# A helical minibinder and its mutants against a DUF5675 domain-containing protein

The starting design is a 69-residue, three-helix minibinder modelled against a DUF5675 domain-containing protein, where it lies across several strands and their neighbouring loops. All structures and binding effects described here are computed, not measured.

Target sequence: MSKIILKTIKQPDCTLGVMTIEGSDFRCFTLELPDKGNASNVSCIPAGTYEYFKRVSNVNGNVIELRNVVGRKYVQVHTGNFTSDILGCILVGKTIADINSDGIPDVTSSGNTMKALLPILDDEGTITIERI

Starting design: DEREEERRRREERIFQEIVADVLAMMEEEGMSEELRELAREHLGDPDPERAERRRKVLLKKMPEWPKSR

Co-folded model of the target and the binder:
């Protein structure tokens, strides 16, 4: 089963990271909400190892969804550019930029990044999240 | 204490891995040495307010991607 590694750095207004996969040379940037103690809709989720599974979301298309996140539902890795568009999910991208000029980091090329990520992954596996 | 020192070493290792990956990904995207050095300065700054100011400078210099939103 695939093992995803997500290494992140806390920022006051977001959480930035790098996603890698054991046994692959794949890498991408990630963007999450800031750490607000796992509060629903405003915080990234706690560090730890979670099981994931692939699914198709009517809103987000092909995604990976995390199982058993304490106090949260529908925590996914999916496409998107801005922290304002997510409620605790993990966005992936090719670069970091300030697309909307609000001073908060955004991710770019999120759709193409997901298209590159998903074929590398097994249908089920784990994601280990480190917060520093 | 030994457990606290071990945690610090693990966090430093993770940090250095993040820095290495960020710089490699920026290079793959064709970003200049100047831009990569700004990223290193931002990531390595221990003062939170100064690091945030460095991030803002870095973001202003990053290419915009209007068709990749």

On binder helix 1, Ile14, Phe15 and Ile18 cover the surface around target Lys7, Ile9 and Ile132, while Val22 and Met25 meet target Phe29. Salt bridges join binder Arg10 to target Glu130, binder Glu17 to target Lys7, and binder Asp21 and Glu28 to target Arg27. On helix 3, Arg55 reaches target Gln11 and Asp13, and Leu59 and Met62 rest against target Ala97. Each mutant is made from, and compared with, the best design so far.

## Helix 3 and the C-terminal tail

R55W likely makes the starting design a looser binder and is not kept. Binder Arg55 forms a salt bridge with target Asp13, hydrogen-bonds to target Gln11 and the Gly103 backbone, and lies against target Pro105. Tryptophan touches target Leu16, Ile96 and Pro105, but this nonpolar contact apparently does not repay the loss of the polar network.

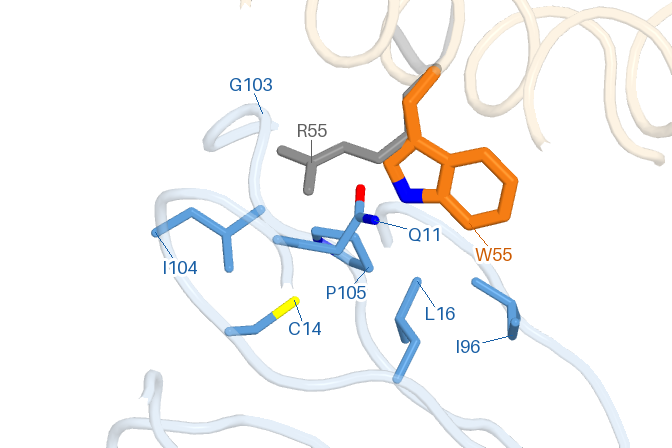
R55W near target Gln11, Leu16, Ile96 and Pro105, with the old side chain in gray, the new one in orange and target residues in blue. These views use one predicted model apiece and draw its polar contacts as dashes; the text follows the consensus of the predictions, so the two can differ.

R69P gives predicted affinity on a par with the starting design and is not adopted. Proline gives up the terminal arginine's contact with target Phe82, and binder Met62 leaves target Ala97, suggesting that neither contact contributes much.

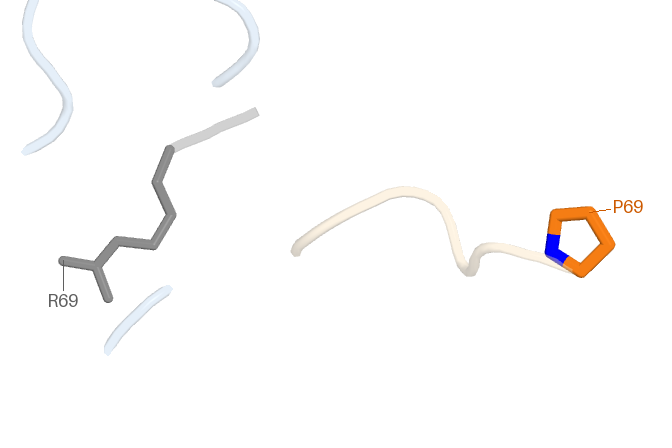
R69P, with the old binder laid onto the new pose and no target residue near enough to draw.

## Around target Arg27 and Ala97

The E28D mutant is predicted to bind the target far worse and is discarded. Binder Glu28 pairs with target Arg27, whereas the mutant cannot be placed reliably on the target. Aspartate keeps the charge but is one methylene shorter, so the salt bridge may depend on reach.

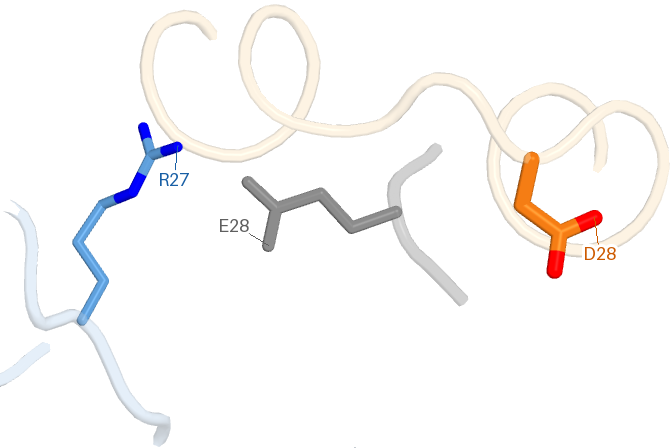
E28D beside target Arg27, with the mutant laid onto the earlier design's pose.

D21W likely makes the binder much looser, so aspartate stays. Binder Asp21 sits against target Val18 and forms a salt bridge with target Arg27. With tryptophan, no dependable binding mode emerges, plausibly because the indole is too large for this space.

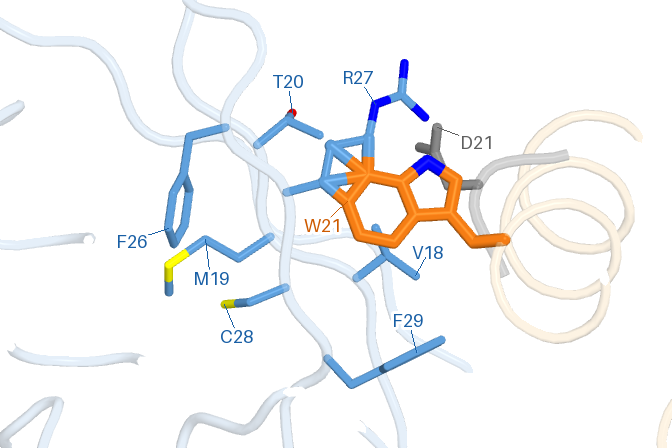
D21W among target Val18, Thr20, Arg27 and Phe29.

L59K brings a large predicted affinity loss and is set aside. Binder Leu59 lies against target Ala97, Asp98 and Pro105, while the mutant's position on the target is uncertain. The probable cost is that of bringing a charge onto a largely nonpolar patch.

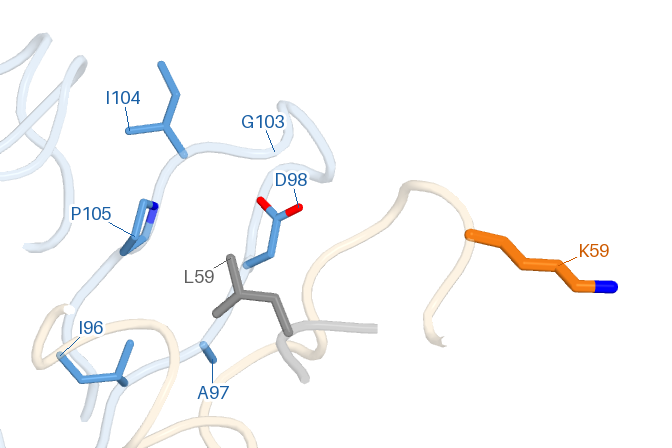
L59K laid onto the earlier design's pose, near target Ala97, Asp98 and Pro105.

## Around target Lys7 and Ile9

The L43F mutant is predicted to bind the target better and becomes the best design so far. From this helix 2 position, both leucine and phenylalanine only graze target Ile9, so the contacts do not explain the gain. The larger ring may fill space between the binder's helices and the target.

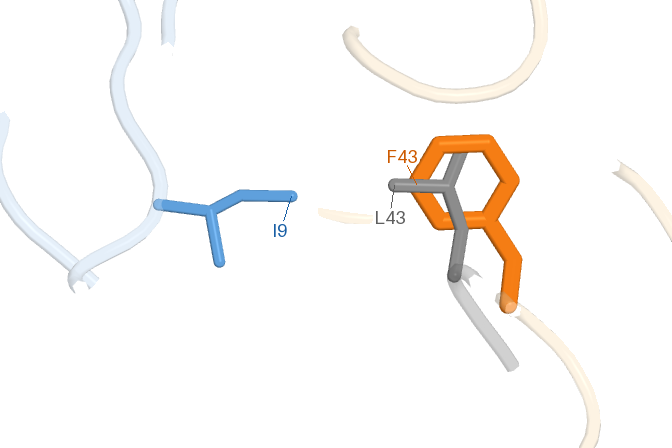
L43F next to target Ile9.

I14W likely makes the binder far looser than the L43F design and is rejected. Binder Ile14 nestles among target Lys7, Glu130 and Ile132. The mutant has no well-defined placement, suggesting that a site suited to a compact branched side chain cannot take an indole.

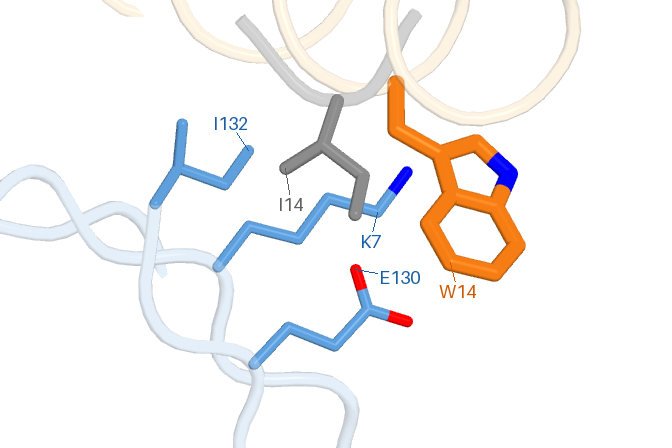
I14W with target Lys7, Glu130 and Ile132.

E17W gives a large loss in predicted affinity and is dropped. Binder Glu17 lies along target Lys7 and pairs with its charge, whereas the mutant yields no trustworthy complex. Added bulk, the loss of a polar partner for the lysine, or both may be responsible.

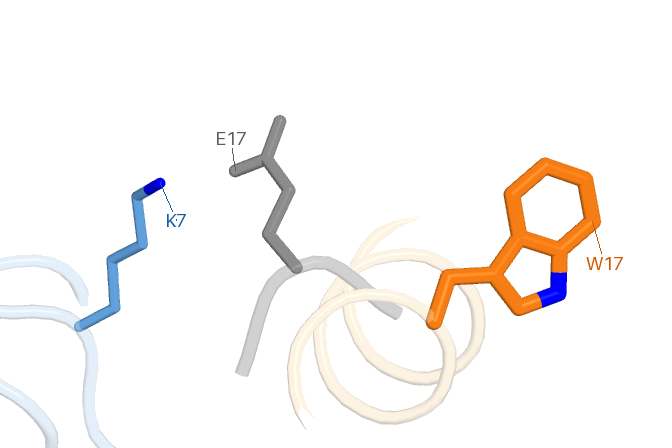
E17W beside target Lys7, with the mutant laid onto the earlier design's pose.

## Along helix 3

The P63A mutant is expected to bind better and is carried forward with L43F. Binder Pro63 only brushes target Ala97, whereas alanine contacts target Ile99. Binder Leu59 and Met62 now reach target Ile96, and a backbone hydrogen bond links Leu59 to target Asp98, although binder Glu29 leaves target Thr95 and binder Trp65 leaves target Thr108. Proline lacks the amide hydrogen used in helical hydrogen bonding, so its removal may let helix 3 settle more favourably.

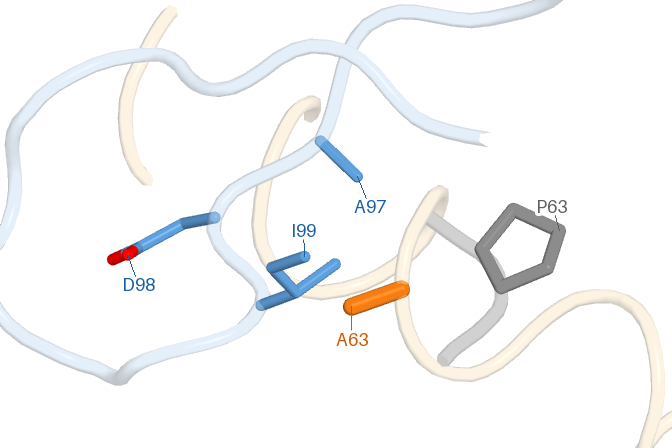
P63A near target Ala97, Asp98 and Ile99.

E52A likely makes the binder neither tighter nor looser and is not adopted. Binder Glu52 lies near the like charge of target Asp13 in the starting design, but has no persistent target contact in the best design so far, so there may be little repulsion to relieve. Alanine has none either, and a firmer contact between binder Phe43 and target Ile9 brings no evident benefit.

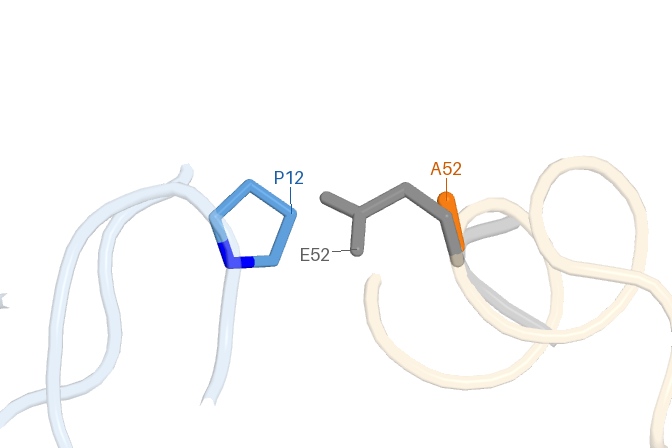
E52A near target Pro12.

## The middle of helix 1

I18E leads to a large predicted affinity loss, and isoleucine is retained. Binder Ile18 rests on the target strand at Lys7, Thr8 and Ile9, while the mutant finds no convincing placement. A carboxylate here would probably have to shed its water without adequate compensation, despite the nearby lysine.

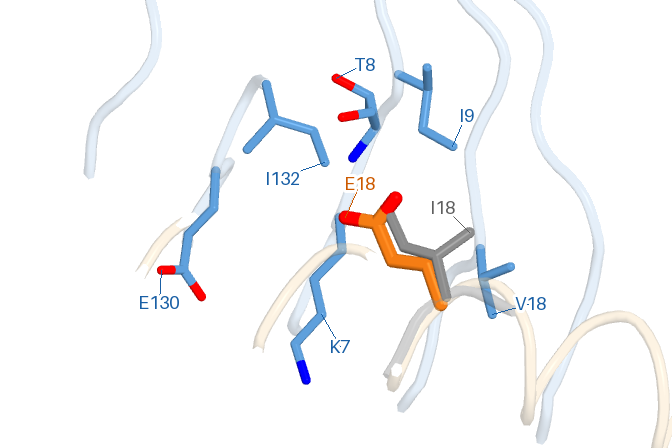
I18E laid onto the earlier design's pose, near target Lys7, Thr8, Ile9 and Ile132.

The F15R mutant is predicted to bind better, and the mutation joins L43F and P63A. Binder Phe15 touches target Ile9 and Ile132, and arginine keeps only the latter. Elsewhere, binder His42 gains a hydrogen bond to target Gln11, binder Phe43 reaches target Ile96, and binder Ala24 meets target Arg27. The backbone bond to target Asp98 and the contact with target Ile99 disappear. The benefit may therefore come from a resettling of the interface more than from arginine's own contact.

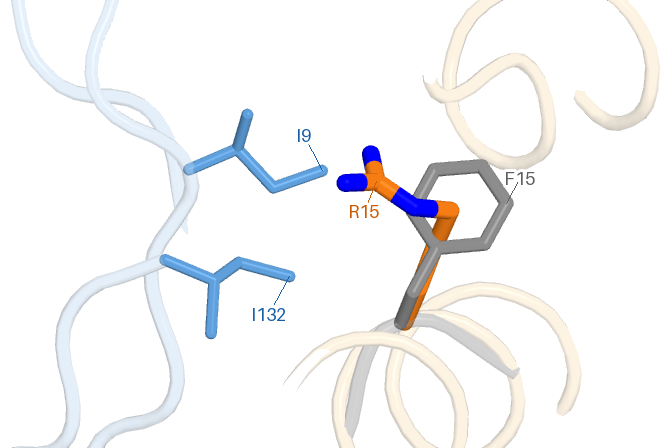
F15R with target Ile9 and Ile132.

D21I likely leaves binding neither tighter nor looser and is not kept. Isoleucine forfeits the salt bridges that binder Asp21 makes here with target Lys7 and Arg27, but fits against target Val18, Thr20 and Arg27. Among other shifts, binder Arg10 loses its pairing with target Glu130. Read alongside D21W, this suggests that size matters more than charge at position 21.

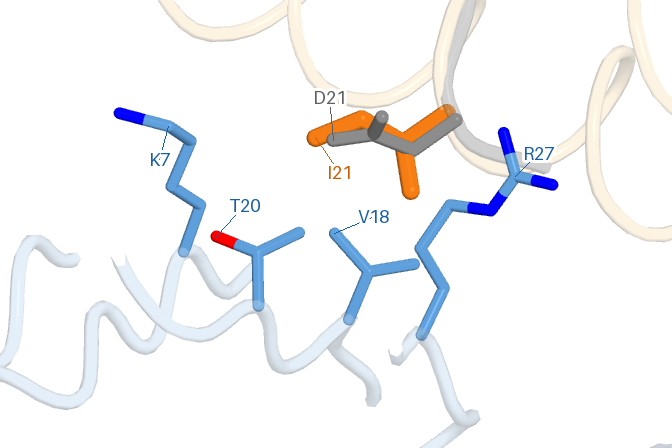
D21I among target Lys7, Val18, Thr20 and Arg27.

## Around target Pro12 and Thr108

The triple mutant H42V, E52A and P66E gives a predicted affinity gain, and all three mutations are carried forward. Binder Val42 gives up histidine's hydrogen bond to target Gln11 and only skims target Ile9. Binder Ala52 and Glu49 now touch target Pro12, and binder Pro48 meets target Lys10. Where binder Pro66 makes no lasting contact, glutamate hydrogen-bonds to target Thr95 and Thr108. Threonine hydroxyls suit a carboxylate, but the gain cannot be assigned to one mutation; only E52A has been tried alone, with no clear effect in an earlier design.

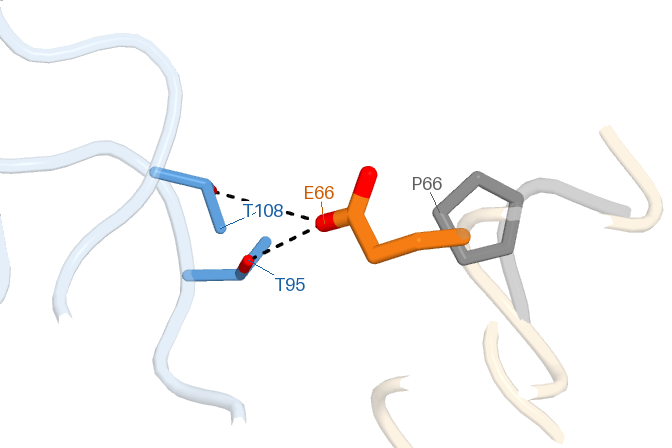
P66E with target Thr95 and Thr108.

## Across the three helices

The E17Q mutant is predicted to bind about as well as the best design so far, and glutamate stays. Glutamine still lies along target Lys7 and replaces the salt bridge with a hydrogen bond. Given the E17W result, a slim polar side chain seems to matter more than a formal charge.

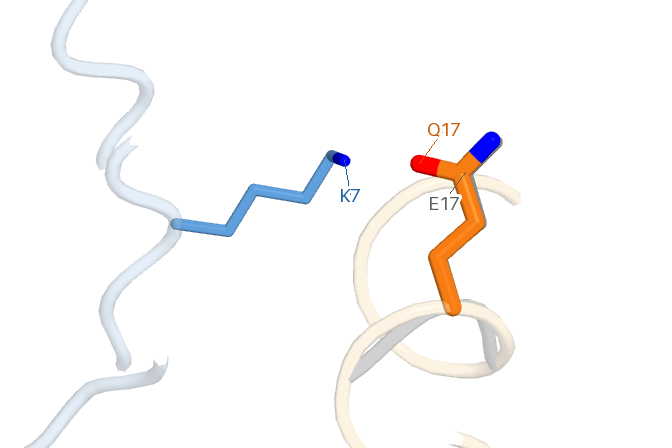
E17Q beside target Lys7.

L59K, made in this later background, likely makes the binder looser and is rejected. Lysine forms a salt bridge with target Asp98 and a hydrogen bond to the target Gly103 backbone, but abandons leucine's contacts with target Ile96 and Ala97. Binder Met62 also leaves target Ala97, and contacts with target Lys10 and Lys94 lapse. Both L59K mutants point to a preference for nonpolar packing here.

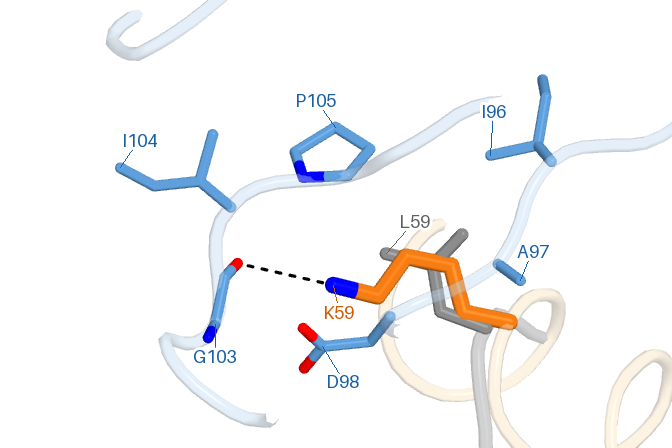
L59K near target Ile96, Ala97, Asp98, Gly103 and Pro105.

F43Y results in predicted affinity parity, so phenylalanine remains. In this background, binder Phe43 sits against target Ile9, Leu16, Phe29 and Ile96, and tyrosine touches the same residues. The shared ring appears to do the work, with the hydroxyl adding little.

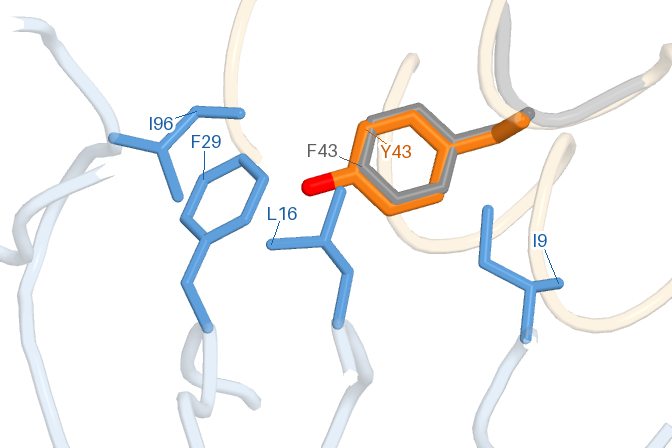
F43Y among target Ile9, Leu16, Phe29 and Ile96.

## The interface as a whole

The best design overall carries F15R, H42V, L43F, E52A, P63A and P66E. It is predicted to bind far better than the starting design, and its interface is modelled with confidence.

Final design: DEREEERRRREERIRQEIVADVLAMMEEEGMSEELRELAREVFGDPDPERAARRRKVLLKKMAEWEKSR

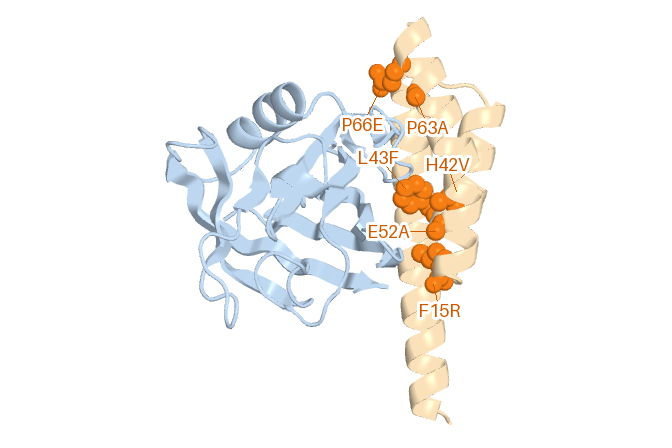
The final complex, with the target in pale blue, the binder in pale orange and side chains that differ from the start as orange spheres.

The predictions favour a binder that covers this target's strands with well-fitted nonpolar side chains: isoleucine at binder positions 14 and 18, an aromatic ring at 43 and leucine at 59. Binder Val22, Met25 and Met62 extend this surface, although no mutant tests them. Around it, the predictions favour binder Arg55 for the polar site at target Gln11 and Asp13, and the full length of binder Glu28 for target Arg27. Binder position 17 accepts glutamate or glutamine, position 21 accepts aspartate or isoleucine, and position 15 does better with arginine than phenylalanine. In helix 3, alanine is preferred to proline at 63, while glutamate at 66 is supported only in combination with Val42 and Ala52.

The changes to avoid, according to the predictions, are tryptophan at binder positions 14, 17, 21 or 55, a shorter acid at 28, and the charged replacements glutamate at 18 and lysine at 59, even though an opposite charge lies close to each on the target.